A binder for this site on the VCBS repeat protein from Bacillaceae has to solve a problem of mixed chemistry. The surface is built mostly from strands and loops, with aromatic and aliphatic side chains lying among acidic and basic ones. Covering the nonpolar groups means also approaching the charges, which give up contact with water reluctantly unless offered a suitable partner.

Target sequence: MSLLFLSLWSLLMAMNDVSPKCVAELEDANIQLFSEEHGEWLRNFSLKVGSRTYFFPEWENMNGDKRTWPQLHSADVTGDGREEILVFLVKARGNGLYKNEVHILEHKSDAIEEVVIEDPRAVVLKNIKMKQTEQGVELVVDHVHALIPNDETKASNQNVQLSIDHFVKYTIEKNHLKAILLLERKSGEYLGSLIVTYRYKNGVLQGEDIEFIRH

Starting design, a helical minibinder of 65 residues: DEWIKAILEIFKAMPGHEDMKKFLRRIRRRVRKNGKEDELEKVLRSLVEEGIITEEDFEELMELI

Here is the predicted structure of the unmutated complex.
């Protein structure tokens, strides 16, 4: 067997060695998430729960350092007394972007069912009113008002200069799923954080509460 | 407290200290106006404690505040 043939075989094995890696785990619950590295993406996910393995070929996550990799959590976000499996995928990160995607999974009787969740951007747009005034941007959430003063360094139309499109990150606090969105001026200033807290109602995780935290 | 938690989660989303510097430049005017400098320092100190940034990174970021 020539040295050239062994080198080609080793290169072919490396090119085809897209073997699953454990990219996240919950040791206490015996849950492991596996994925394949396909260049700048993690793809072909599988979830091992005890002795059972479930496949999610449609999932994808950016490849990068391990803080870019998916997160696994266990929490009772539906309030039924059983913990769900939560998978946080990272679909964008860097240059002012961060986009989580969340999958909430019920593992019952050797099957996995995904819980439907409202998109947090849609929750914000449906439940918050933003109005440009002479004094600044007025935010109204339920019966709570907040005023974001005008940008003293700009004389442009400030109503068209706001965005919530670039950042969404999920967190879990005391069995409550939350989403953090950034309110920003399109000129670059970050104005505050919008925190959506979810509640399980009518079979769907729905945004129940939106808090605004001024920066 | 809720301020610190929210800002910490935002910093944790960032890939490196250059993105963190950009974020600081985008919020520091309002942080100063709202008197949140001490809370921001606590956030940066928490990033050191979690091993996300170094002490050198902390000092560099603090100079932006």
């Amino acid at each position: 067997m020539s040295l050239l043939f062994l080198s080609l075989w080793s290169l072919l094995m490396a090119m085809n060695d897209v073997s699953p890696k454990c990219v996240a785990e919950l040791e206490d619950a015996n849950i492991q998430l596996f994925s394949e590295e396909h260049g700048e993406w993690l793809r072909n996910f599988s979830l091992k729960v005890g002795s059972r393995t479930y496949f999610f070929p449609e999932w994808e996550n950016m490849n990068g350092d391990k803080r870019t990799w998916p997160q696994l959590h266990s929490a009772d976000v539906t309030g039924d007394g059983r913990e769900e499996i939560l998978v946080f995928l990272v679909k964008a990160r860097g240059n002012g972007l961060y986009k989580n995607e969340v999958h909430i999974l019920e593992h019952k009787s050797d099957a996995i069912e995904e819980v439907v969740i409202e998109d947090p951007r849609a929750v914000v747009l449906k439940n918050i009113k933003m109005k440009q005034t002479e004094q600044g941007v007025e935010l109204v959430v339920d019966h709570v008002h907040a005023l974001i003063p005008n940008d003293e360094t700009k004389a442009s139309n400030q109503n068209v200069q706001l965005s919530i499109d670039h950042f969404v990150k999920y967190t879990i606090e005391k069995n409550h799923l939350k989403a953090i969105l950034l309110l920003e001026r399109k000129s670059g200033e970050y104005l505050g954080s919008l925190i959506v807290t979810y509640r399980y109602k009518n079979g769907v995780l729905q945004g129940e509460d939106i808090e605004f935290i001024r920066h | 407290d809720e301020w610190i938690k929210a800002i910490l989660e935002i910093f944790k989303a960032m890939p490196g200290h250059e993105d963190m510097k950009k974020f600081l430049r985008r919020i520091r005017r309002r942080v100063r106006k709202n008197g949140k400098e001490d809370e921001l320092e606590k956030v940066l100190r928490s990033l050191v404690e979690e091993g996300i940034i170094t002490e050198e990174d902390f000092e560099e970021l603090m100079e932006l505040i």

All structures and binding outcomes described here come from computation, not measurement. Each variant carries one substitution and is compared with the parent, the best design up to that point.

## Variant 1: R29M

Introducing R29M is predicted to lower binding sharply. Arg29, in the binder's second helix, forms salt bridges with the target's Asp151 and Glu152, whereas methionine finds no stable contact. It has length and flexibility but no charge, which is probably what this acidic patch requires.

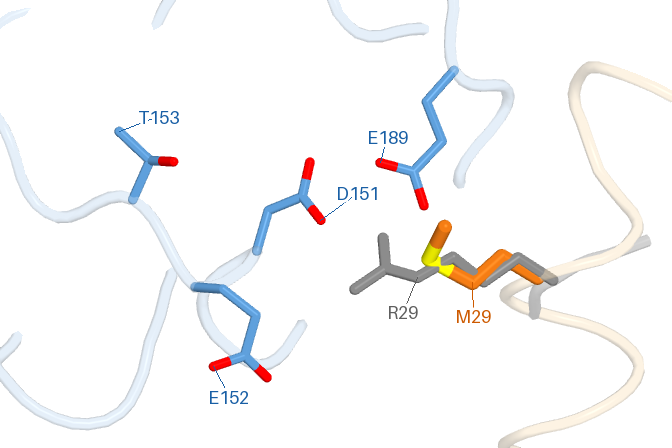
R29M near the target's Asp151, Glu152 and Glu189, with the old side chain in gray, the new one in orange and target residues in blue. Only one of the repeated predictions is pictured each time, with dashes for its possible hydrogen bonds; the text follows the consensus of the predictions, so the two can differ.

## Variant 2: E9Y

Once E9Y is introduced, the predicted interaction weakens greatly. Glu9, in the binder's first helix, pairs with the target's Lys169 and lies against Thr171 and Ile180. Tyrosine cannot supply that salt bridge, but its placement is too uncertain to say what it does instead.

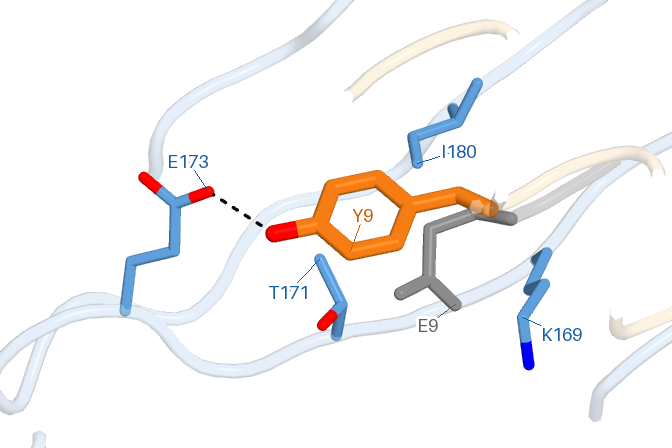
E9Y beside the target's Lys169, Thr171, Glu173 and Ile180.

## Variant 3: P15A

With P15A, computed affinity decreases relative to the parent. Pro15, in the loop after the binder's first helix, rests on the target's Arg93 and Gly94; alanine reaches only Arg93. The binder's Asp19 gains contacts with Gly94 and Asn95, but these apparently do not make up for the smaller side chain.

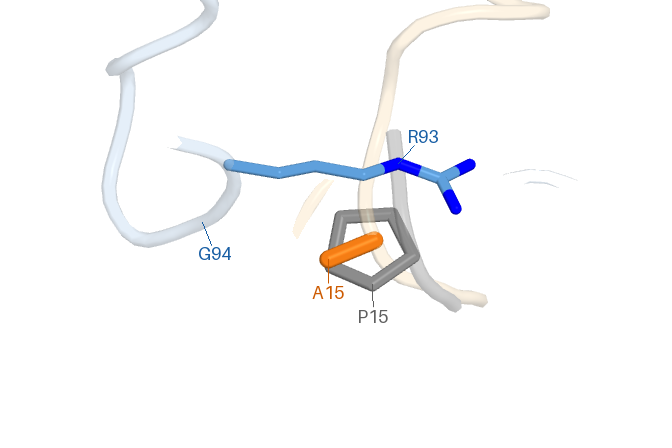
P15A against the target's Arg93 and Gly94.

## Variant 4: A13E

The A13E variant, modelled with the target, appears to be a much weaker binder. Ala13, in the first helix, nestles against the target's Tyr98, Phe167 and Lys169, and its backbone hydrogen-bonds to Arg93. Glutamate keeps all this and adds a hydrogen bond to Tyr98 and a salt bridge with Lys169.

The added contacts do not explain the loss. Fitting a larger, charged group into this partly aromatic niche may cost more than the new bonds repay.

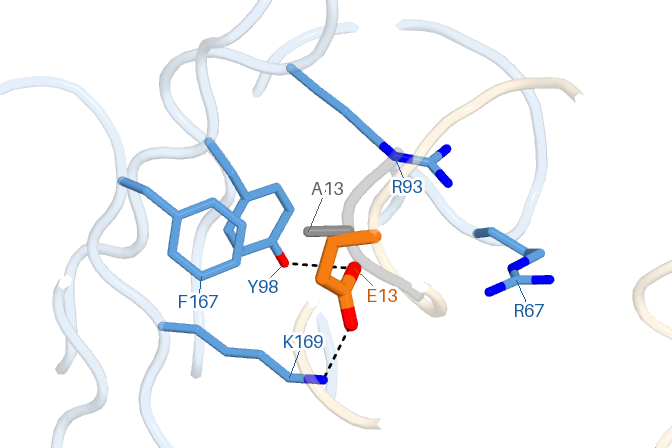
A13E among the target's Arg93, Tyr98, Phe167 and Lys169.

## Variant 5: R30S

The R30S substitution enhances predicted affinity. Arg30, in the second helix, lies against the target's Glu189 and Leu191, but also near the positive charge of Arg185. Serine hydrogen-bonds to Glu189 and the Tyr190 backbone and touches His215. Elsewhere, the binder's Trp3 gains contact with His215 and its Asp19 bonds to the Asn95 backbone.

Relief of repulsion and a well-placed hydroxyl probably both help. R30S is carried forward in the new parent.

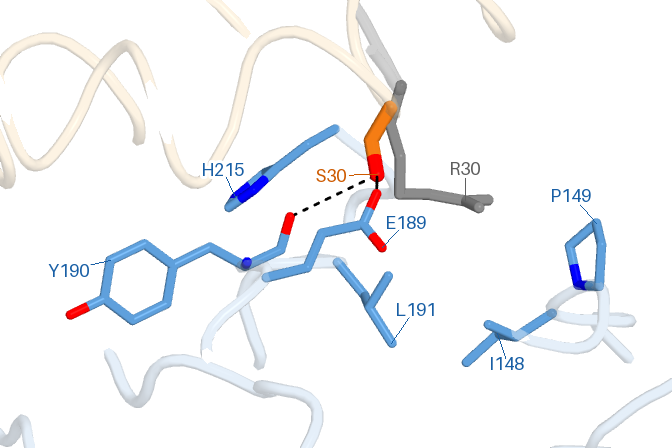
R30S with the target's Glu189, Tyr190, Leu191 and His215.

## Variant 6: P15Y

Introducing P15Y is expected to leave binding intact. Tyrosine loses a backbone hydrogen bond that the current parent's Pro15 makes to the target's Arg67, but still covers both Arg93 and Gly94. Set beside alanine, this suggests that covering those two residues matters more than proline's rigidity. With no clear gain, the parent keeps proline.

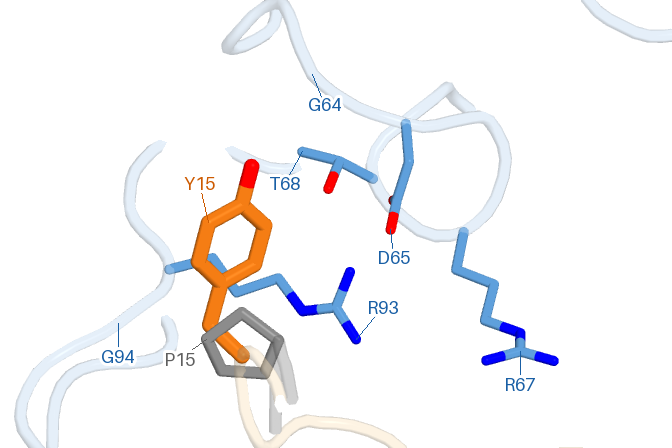
P15Y near the target's Arg67, Arg93 and Gly94.

## Variant 7: R26L

Once R26L is introduced, the modelled interaction becomes far weaker. Arg26, in the second helix, sits against the target's Gly188 and Tyr190 and hydrogen-bonds to Tyr190, including a link between the two backbones. Leucine retains only packing on Tyr190, and the binder's Trp3, Ile10 and Asp19 each lose a contact. Arginine's polar grip on this loop may help seat the whole binder.

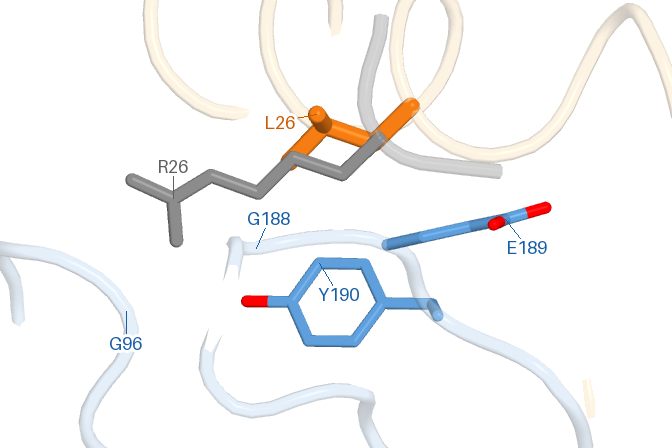
R26L beside the target's Gly188, Glu189 and Tyr190.

## Variant 8: E9D

With E9D, predicted affinity falls far below the parent's. Aspartate keeps the negative charge but is one methylene shorter. It loses the salt bridge with the target's Lys169 and the contact with Thr171, touching only Ile180, while the binder's Ile10 slips off Ile180. Charge seems to be useful here only if it can reach its partner.

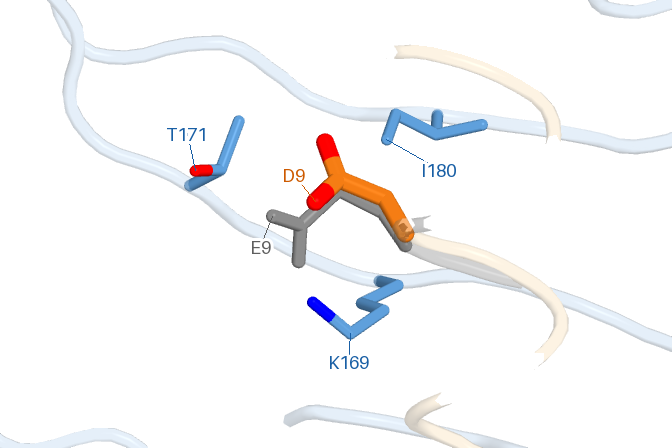
E9D with the target's Lys169, Thr171 and Ile180.

## Variant 9: R26F

Modelled in the complex, the R26F variant looks a much weaker binder. An aromatic ring might seem a natural partner for the target's Tyr190, and phenylalanine does lie against it. As with leucine, however, arginine's hydrogen bonds and Gly188 contact vanish, and the binder's Ser30 also loses its bond to Glu189. Nonpolar contact alone appears insufficient.

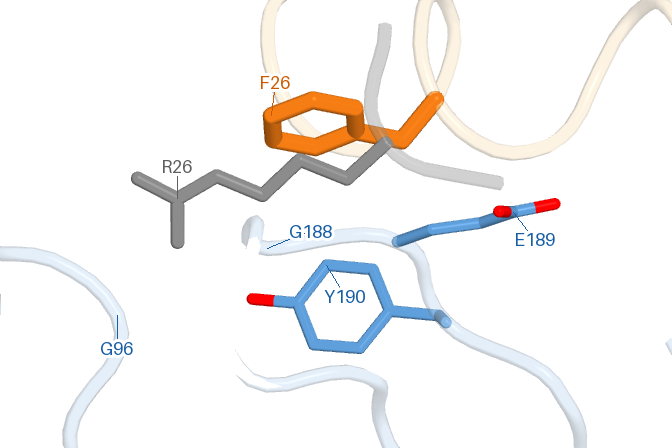
R26F beside the target's Gly188, Glu189 and Tyr190.

## Variant 10: W3F

The W3F substitution is roughly neutral for predicted affinity. Trp3, early in the first helix, covers the target's Ile213 and His215 and hydrogen-bonds to the backbone of Arg214 and His215. Phenylalanine preserves the packing without the bonds, implying that the aromatic surface does most of the work. The parent retains tryptophan.

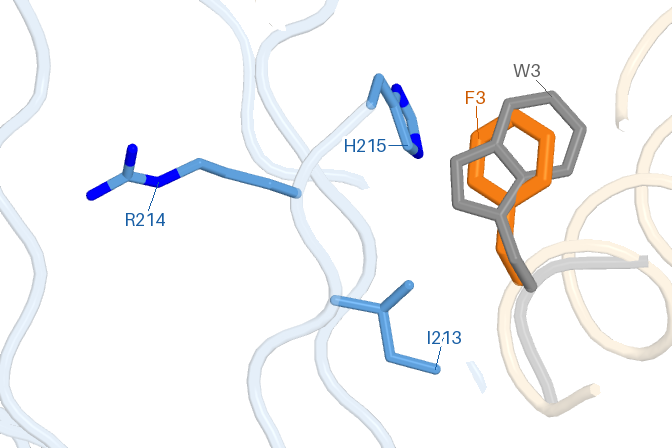
W3F against the target's Ile213, Arg214 and His215.

## Variant 11: E9L

Introducing E9L is predicted to lower binding substantially. Leucine touches the target's Lys169 and Thr171, but gives up glutamate's salt bridge and its contact with Ile180. The binder's Ala13 also loses touch with Lys169. Lying alongside the lysine seems a poor replacement for pairing with its charge.

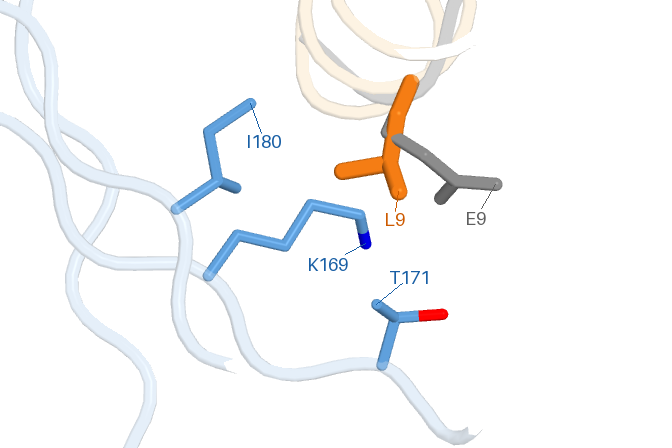
E9L with the target's Lys169, Thr171 and Ile180.

## Variant 12: A13L

Once A13L is introduced, the computed interaction weakens markedly. Leucine meets the same target residues as alanine: Tyr98, Phe167 and Lys169. One helical turn away, however, the binder's Glu9 loses its salt bridge and its packing on Thr171 and Ile180. Since both glutamate and leucine fare badly at position 13, bulk is a likely shared problem, here apparently displacing a neighbor.

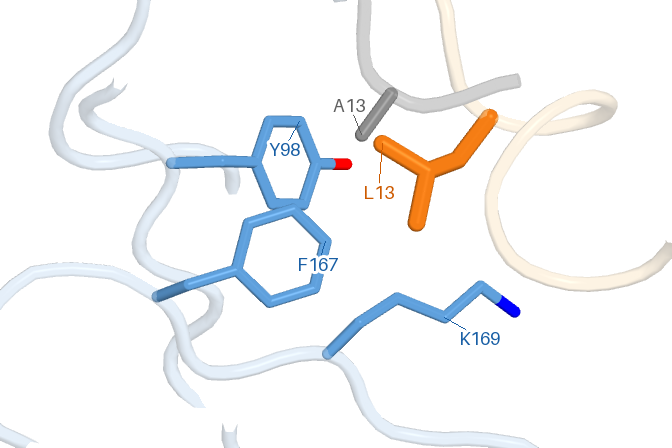
A13L among the target's Tyr98, Phe167 and Lys169.

## Variant 13: E9T

With E9T, predicted affinity decreases, though less steeply than with the other replacements for Glu9. Threonine touches the target's Lys169 and Ile180, losing the salt bridge and the Thr171 contact. The contacts do not clearly explain the milder penalty, but the overall trend suggests that this position needs glutamate's charge and length together.

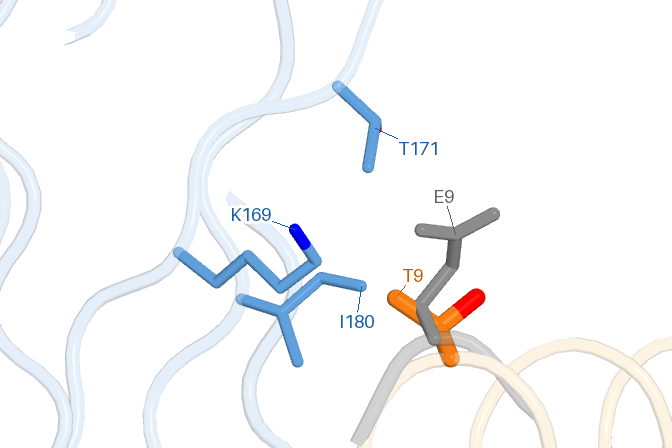
E9T with the target's Lys169, Thr171 and Ile180.

## Variant 14: K33R

In the modelled complex, the K33R variant appears to be a stronger binder. The parent's Lys33, late in the second helix, only grazes the target's Glu152. Arginine instead rests on Pro149 and forms a salt bridge with Glu189. The charge is unchanged, so the benefit probably comes from the reach and broad, flat shape of the guanidinium group. K33R joins R30S in the parent.

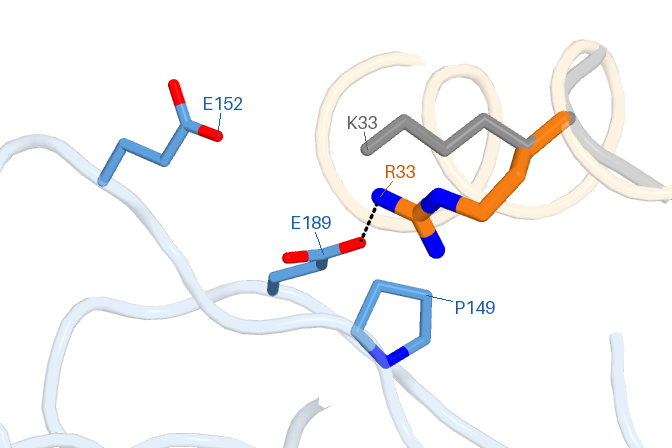
K33R near the target's Pro149, Glu152 and Glu189.

## Variant 15: K36R

The K36R substitution makes little difference to predicted affinity. At position 36, in the binder's third helix, lysine and arginine alike merely brush the target's His215. The same exchange that helped at position 33 finds no new partner here, and the parent keeps lysine.

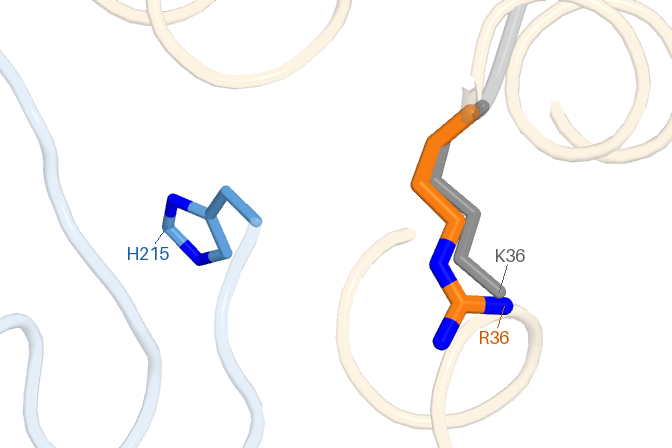
K36R near the target's His215.

## Variant 16: A13S

Introducing A13S is expected to lower binding. Serine keeps the backbone hydrogen bond to the target's Arg93 and the packing on Tyr98 and Phe167, but loses contact with Lys169. Its hydroxyl enters the niche without gaining a bond to the target. The penalty is smaller than for glutamate or leucine, consistent with a space that suits something both small and nonpolar.

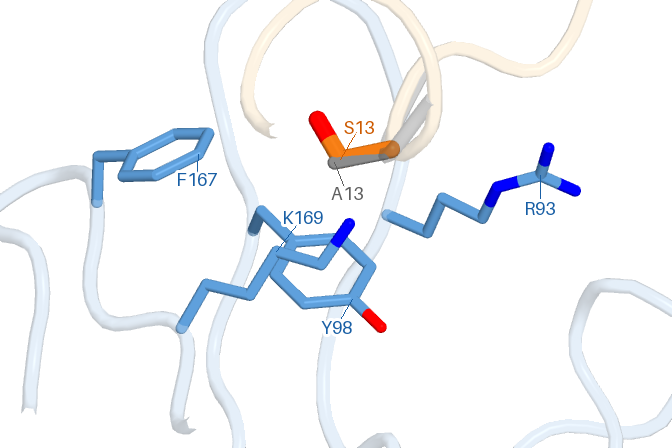
A13S among the target's Arg93, Tyr98, Phe167 and Lys169.

## Variant 17: I27S

Once I27S is introduced, the predicted interaction persists essentially unaltered. Ile27, in the second helix, lies against the target's Tyr190 and His215, which serine scarcely reaches. The binder's Phe23 gains contact with His215 and may compensate, or the isoleucine may simply contribute little. The substitution is not carried forward.

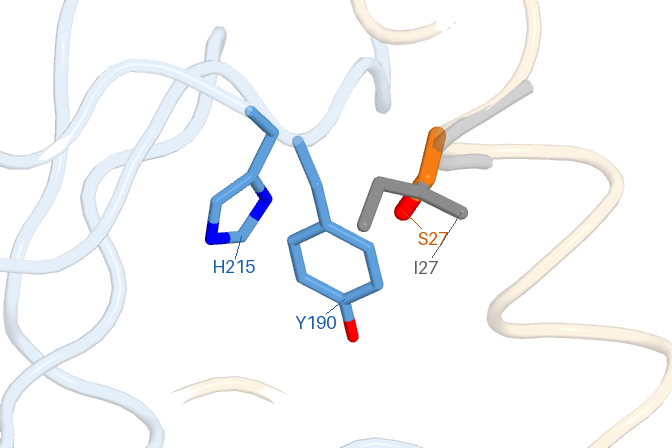
I27S beside the target's Tyr190 and His215.

## The resulting design

The best design is R30S+K33R. It is predicted to bind better than the starting design, and its interface is modelled with confidence.

Final sequence: DEWIKAILEIFKAMPGHEDMKKFLRRIRRSVRRNGKEDELEKVLRSLVEEGIITEEDFEELMELI

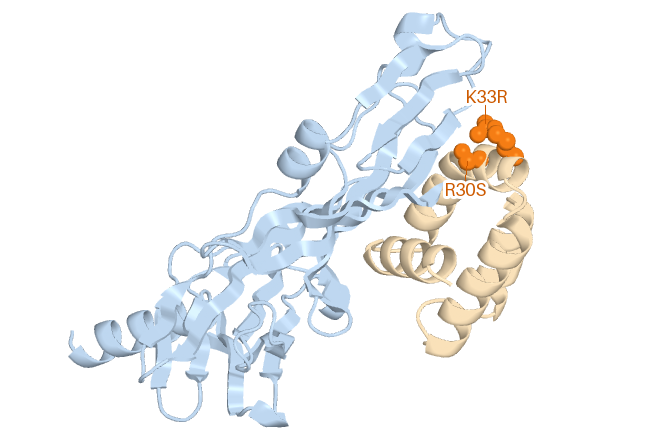
The whole final complex, with the target in pale blue, the binder in pale orange and the side chains changed by R30S+K33R as orange spheres.

## What this target wants from a binder

Along the binder's first helix, the predictions favor close matching to the target's strands. Position 9 needs glutamate to reach Lys169, and position 13 does best with alanine against Tyr98 and Phe167. Position 3 accepts either tryptophan or phenylalanine over Ile213 and His215. In the following loop, proline or tyrosine at position 15 covers the target's Arg93 and Gly94.

Along the second helix, the predictions favor polar partners for the target's loops: Arg26 for Gly188 and Tyr190, Arg29 for the acidic patch around Asp151, and Arg33 for Pro149 and Glu189. Among these arginines, position 30 is better served by a small serine that bonds to Glu189 and the Tyr190 backbone. Positions 27 and 36 tolerate the substitutions tried.

The predictions argue against shortening or neutralizing the binder's Glu9, adding bulk or polarity at position 13, trimming position 15 to alanine, or making positions 26 and 29 nonpolar. They also disfavor arginine at position 30, close to the target's Arg185. On this surface, a charge appears to help when it has both a partner within reach and room to fit.